The target was a DUF4352 domain-containing protein from a Euryarchaeota archaeon.

Target sequence: MALMAGDYTWKAMYQGKNIGSGKFNIKEVNEVKITRMDIAKSYTAGSTVNAKIVVVNTGSTIVTGFEIRTLAVNNNYAFMGDKAKKEYIDQYQTDLEPGVSYDIPIGFNIPEKVSGIRPSGKYTITVSLVLNGKVVDKKVVNTEVK

Starting antibody Fv, with VH and VL each numbered sequentially: VH: QVQLQESGPGLVAPSQSLSITCTVSGFSHTDPGVNWVRQPPGKGLEWLGMITFEGDAYYNSALKSRLSISKDNSKSQVFLKMNSLHTDDTARYYCARHDVAGFEYWGQGTTLTVSS VL: DIVLTQSPASLSASVGETVTITCRASGNVSKSLAWYQQKQGKSPQLLVYYSYLLADGVPSRFSGSGSGTQYSLKINSLQPDDFGSYYCQHSDDGYATFGGGTKLEIK

All structures and binding outcomes here were computational predictions, and none was measured.

## VH Val100 to proline

Carrying VH p.Val100Pro, the binder was predicted to attach about as firmly as the starting design. Proline, also compact and nonpolar, took over valine's packing in CDR-H3 against target Val73, Asn75 and Thr124. A salt bridge appeared between VL Asp56 and target Lys138, but valine stayed.

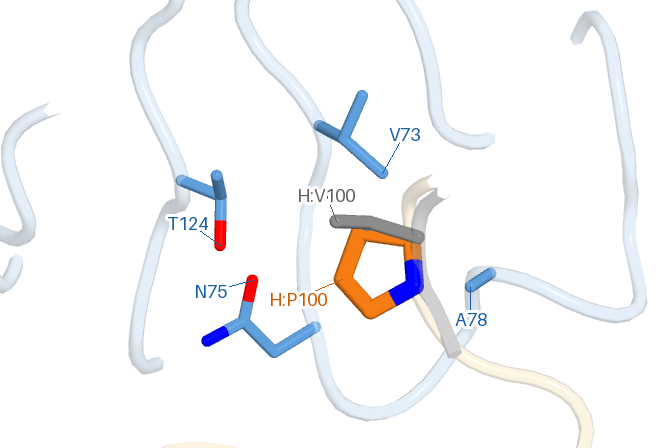
VH p.Val100Pro beside target Val73, Asn75 and Thr124, with the old side chain gray, the new one orange and target residues blue. The close-ups each come from a single predicted structure, whose polar contacts are dashed; the text follows the consensus of the predictions, so the two can differ.

## VL Asp92 to glutamate

With VL p.Asp92Glu, predicted affinity rose, and this variant became the running best. In CDR-L3, aspartate had only grazed target Phe79, Met80 and Gly81. The longer glutamate also brushed target Lys83, while VH His98 gained packing on target Ala78. Bringing negative charge toward the lysine may have helped, although the contact was faint.

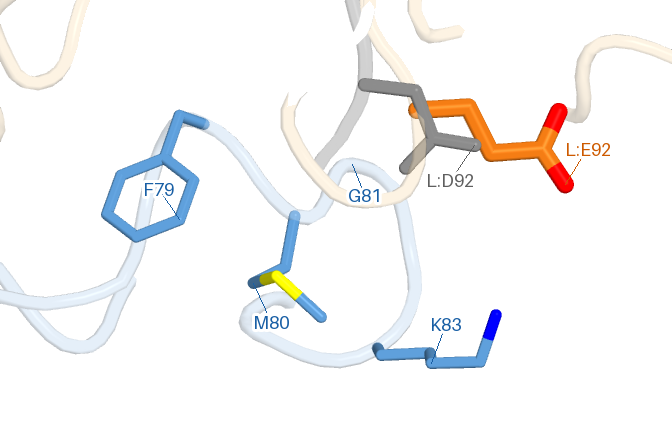
VL p.Asp92Glu with target Phe79, Met80, Gly81 and Lys83.

## VL Leu53 to asparagine

What VL p.Leu53Asn did to modelled binding was reduce it sharply. Leucine in CDR-L2 had packed on target Thr126, whereas asparagine hydrogen-bonded to target Ser128. VL Tyr52 also gained packing on target Glu87. These new contacts apparently could not substitute for a well-fitted aliphatic side chain.

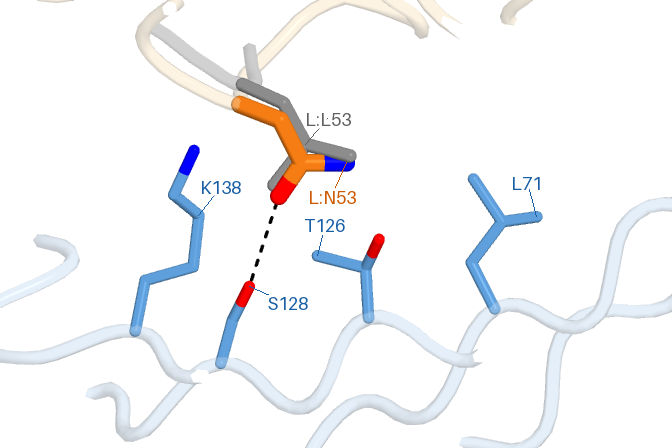
VL p.Leu53Asn with target Thr126 and Ser128.

## VH Val100 to serine

VH p.Val100Ser made for an essentially unchanged binder in the predictions and was not kept. Serine still packed on target Val73 and Thr124 but no longer on Asn75. Elsewhere, VL Ser32 and Tyr49 gained hydrogen bonds to target Lys85 and Lys138, respectively. Position 100 seemed tolerant of small residues, polar or not.

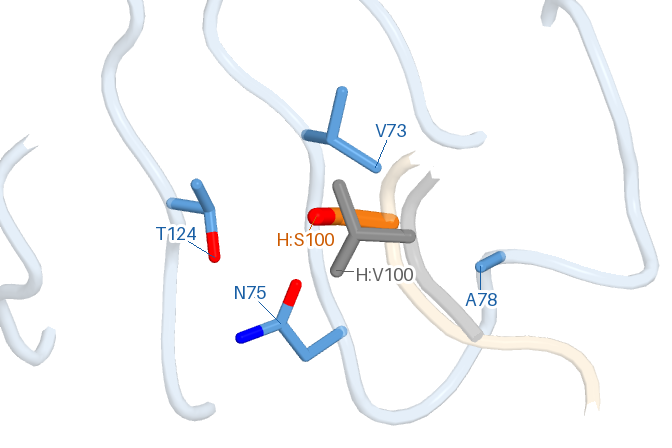
VH p.Val100Ser with target Val73, Asn75 and Thr124.

## VL Tyr52 to glutamine

Carrying VL p.Tyr52Gln, the binder was expected to attach far less firmly. The CDR-L2 tyrosine had packed on target Arg69 and Val135 and hydrogen-bonded to Glu87. Glutamine probably could not supply that combination of broad surface and polar reach, though the variant's placement was too uncertain to assign new contacts.

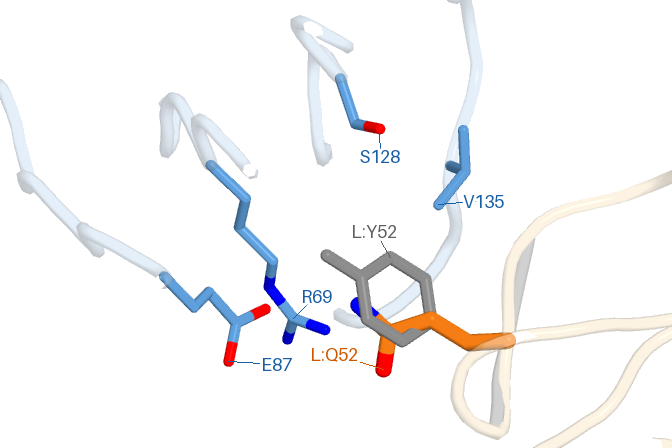
VL p.Tyr52Gln laid onto the earlier design's pose, with target Arg69, Glu87 and Val135.

## VL Lys31 to glycine

When the binder carried VL p.Lys31Gly, its computed affinity fell. The CDR-L1 lysine had formed a salt bridge with target Glu87 while lying near the like-charged target Arg69. Glycine made no lasting contact, suggesting that the bridge had been worth more than the repulsion cost.

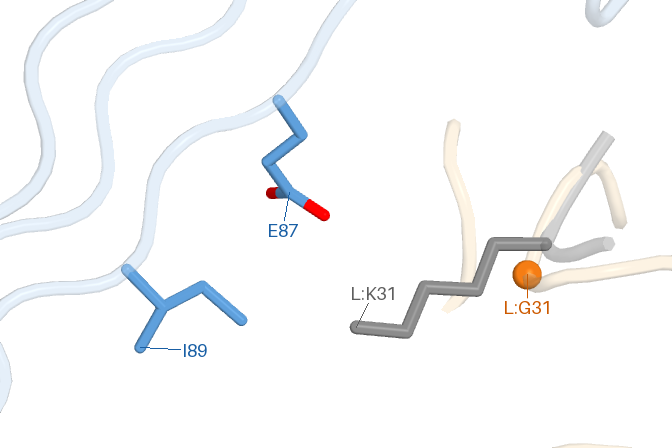
VL p.Lys31Gly with target Glu87 and Ile89.

## VL Tyr52 to phenylalanine

Relative to the running best, VL p.Tyr52Phe greatly reduced predicted binding. Phenylalanine lacked only the hydroxyl, yet it lost both the hydrogen bond to target Glu87 and steady packing on Arg69 and Val135. Taken with the glutamine variant, this suggested that the site needed ring and hydroxyl together.

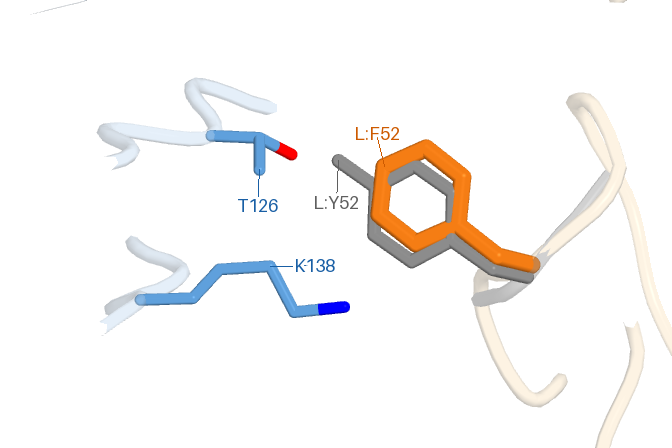
VL p.Tyr52Phe, with the old binder laid onto the new pose, near target Thr126 and Lys138.

## VL Ser30 to arginine

Against the target, VL p.Ser30Arg made for a binder of about the same predicted strength. Serine in CDR-L1 had packed on target Asp82 and hydrogen-bonded to it. Arginine kept the packing and formed a salt bridge instead. Either polar partner seemed to satisfy the carboxylate, and serine stayed.

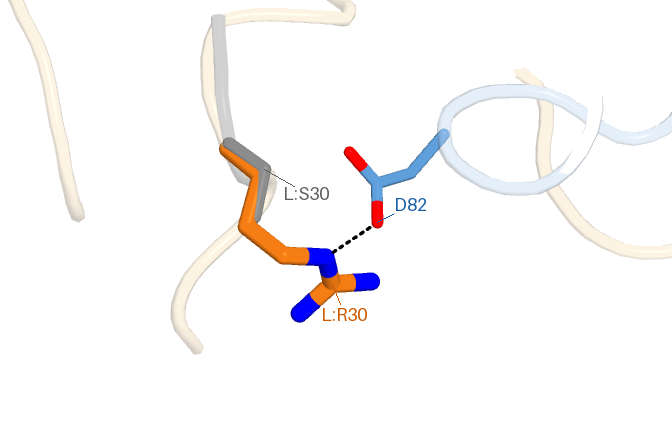
VL p.Ser30Arg with target Asp82.

## VH Thr52 to valine

Carrying VH p.Thr52Val, the binder was modelled to hold with much the same firmness. Both residues packed from CDR-H2 on target Phe79, so their shared branched shape probably mattered more than threonine's hydroxyl. Threonine was retained.

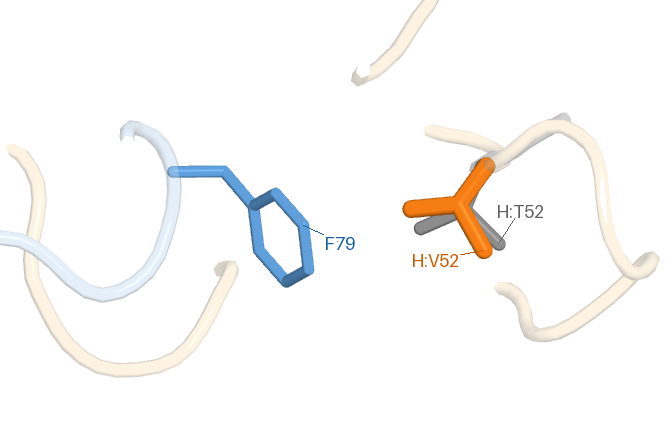
VH p.Thr52Val with target Phe79.

## VL Gly94 to asparagine

With VL p.Gly94Asn, expected affinity fell steeply. The CDR-L3 glycine had made a backbone-to-backbone hydrogen bond with target Phe79, whereas asparagine merely skimmed Phe79 and Met80. VL Asp93 also lost its backbone bond to target Met80, and VH Thr52 its packing on Phe79. Glycine's small size or conformational freedom probably let the two backbones meet.

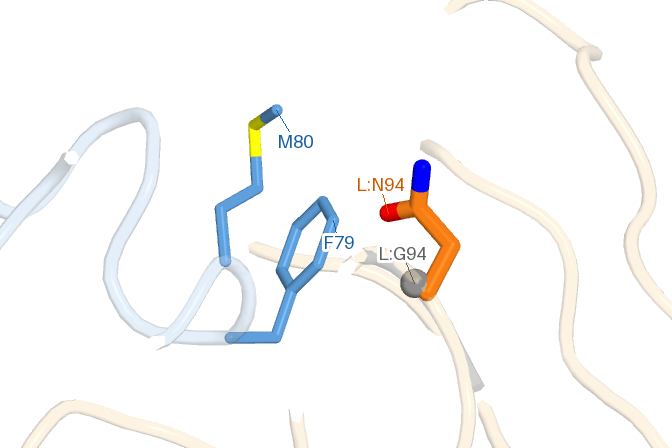
VL p.Gly94Asn with target Phe79 and Met80.

## VL Leu53 to tyrosine

The effect of VL p.Leu53Tyr on computed binding was a large reduction. Tyrosine kept leucine's packing on target Thr126, added packing on Leu71 and hydrogen-bonded to Glu87, but neighbouring VL Tyr52 lost its packing on target Val135. The bulkier ring may have unsettled that neighbour. As with asparagine, new contacts did not make up for leucine's apparent fit.

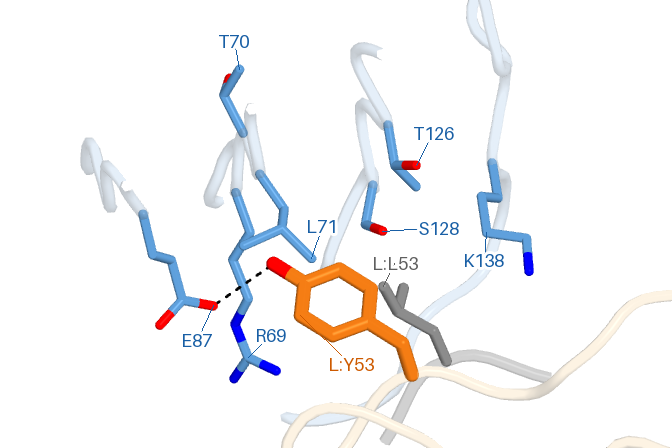
VL p.Leu53Tyr with target Leu71, Glu87 and Thr126.

## VL Tyr50 to phenylalanine

VL p.Tyr50Phe made for a weaker predicted binder. Both rings packed from CDR-L2 on target Leu71, Lys85 and Glu87, so the local contacts did not explain the decline. Farther away, VL Asp93 lost its backbone hydrogen bond to target Met80, possibly reflecting a small shift in seating.

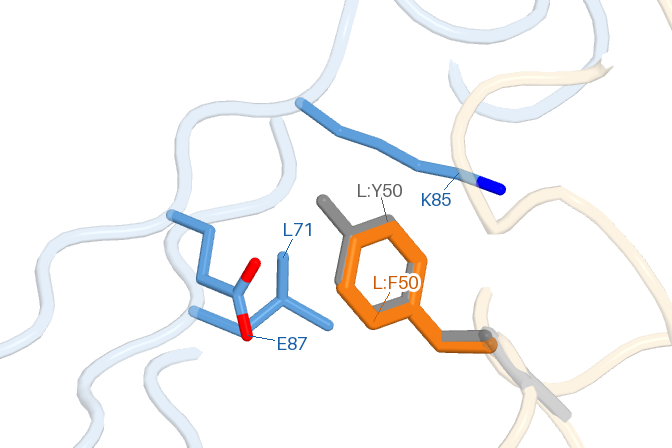
VL p.Tyr50Phe with target Leu71, Lys85 and Glu87.

## VL Ser32 to asparagine

Carrying VL p.Ser32Asn, the binder was predicted to attach more firmly, and the variant became the running best. Serine in CDR-L1 had made only glancing contact with target Gly81, Asp82 and Lys85. Asparagine packed on Gly81 and hydrogen-bonded to Asp82 and Lys85. Its longer amide side chain, both donor and acceptor, seemed well suited to these oppositely charged partners.

Elsewhere, VH Glu54 gained a hydrogen bond to target Tyr77. Target Phe79 gained packing from VL Ser91 and a backbone bond from VL Asp93, although Asp93 stopped packing on target Met80.

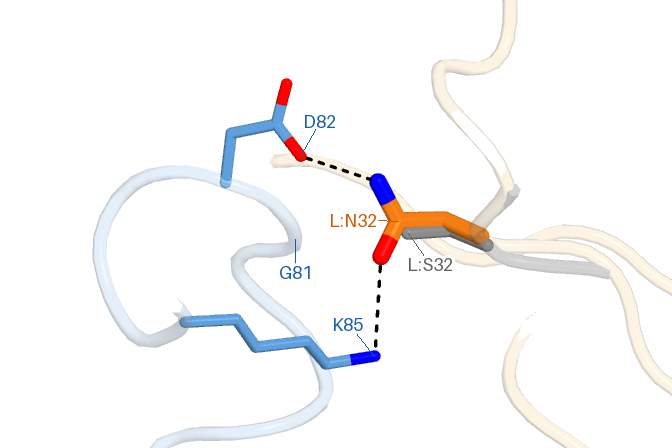
VL p.Ser32Asn with target Gly81, Asp82 and Lys85.

## VH Thr30 to asparagine

When the binder carried VH p.Thr30Asn, its modelled affinity held steady. Threonine in CDR-H1 had scarcely reached target Asn76, and asparagine packed on target Asn75 instead. This loop contact appeared to add little, and threonine stayed.

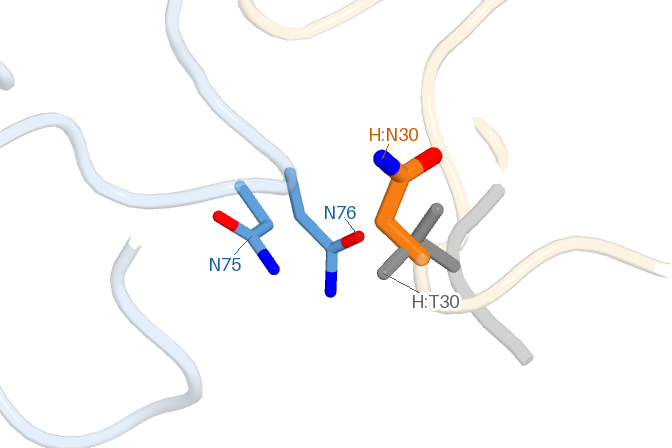
VH p.Thr30Asn with target Asn75 and Asn76.

## VL Ser91 to isoleucine

What VL p.Ser91Ile did to predicted binding was essentially nothing. Both residues packed from CDR-L3 on target Phe79, and VL Asp93 regained packing on target Met80. Extra hydrophobic bulk seemed unnecessary beside this already well-contacted ring, and serine was retained.

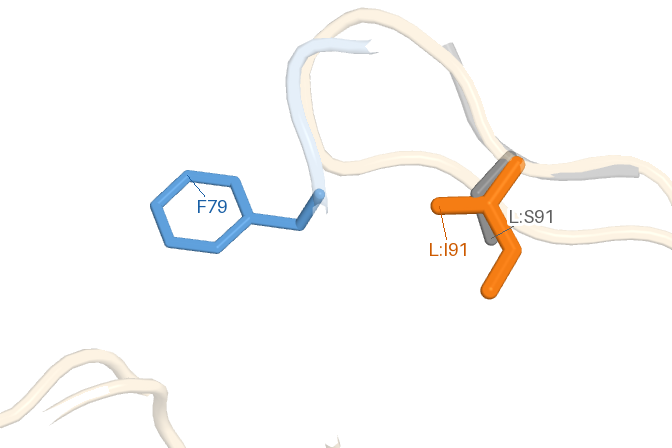
VL p.Ser91Ile with target Phe79.

## VL Leu54 to tryptophan

Against the target, VL p.Leu54Trp made for about the same binder by prediction and was not adopted. Tryptophan preserved this CDR-L2 position's backbone hydrogen bond to target Lys138 and added packing on Val135 and Lys138. The position probably contributed mainly through its backbone.

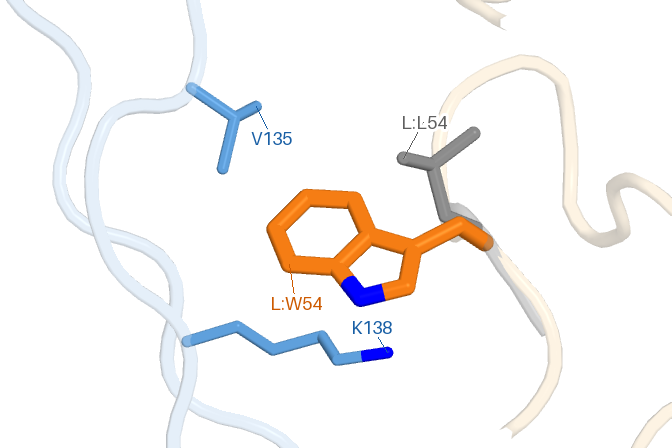
VL p.Leu54Trp with target Val135 and Lys138.

## The resulting design

The best design carried VL p.Ser32Asn/p.Asp92Glu. It was predicted to bind far better than the starting design, with a confidently modelled interface.

Final sequence: VH: QVQLQESGPGLVAPSQSLSITCTVSGFSHTDPGVNWVRQPPGKGLEWLGMITFEGDAYYNSALKSRLSISKDNSKSQVFLKMNSLHTDDTARYYCARHDVAGFEYWGQGTTLTVSS VL: DIVLTQSPASLSASVGETVTITCRASGNVSKNLAWYQQKQGKSPQLLVYYSYLLADGVPSRFSGSGSGTQYSLKINSLQPDDFGSYYCQHSEDGYATFGGGTKLEIK

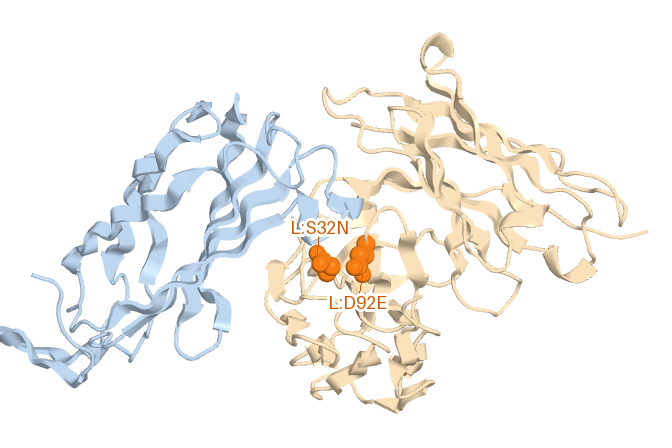
The whole final complex, with the target pale blue, the binder pale orange and the side chains that differ from the start as orange spheres.

## What the target wanted

The predictions favored a binder that engaged both the target's helical stretch around Phe79 and its strands around Glu87. Target Phe79 was surrounded by VH Pro32, Met50, Thr52 and His98 and VL Ser91, while VL Asp93 and Gly94 hydrogen-bonded to the helix backbone. Here the models preferred glycine at VL 94, glutamate at VL 92 near target Lys83, and asparagine at VL 32 between target Asp82 and Lys85.

On the strands, they favored lysine at VL 31 to pair with target Glu87, tyrosines at VL 50 and 52, and leucine at VL 53 against target Thr126. VH 30, 52 and 100 and VL 30, 54 and 91 tolerated the replacements tried, without predicted gain.

The predictions argued against stripping the hydroxyl from VL Tyr50 or Tyr52, removing VL Lys31, adding a side chain at VL 94, or putting an amide or a large ring at VL 53. Extra contacts alone were a poor guide to predicted affinity.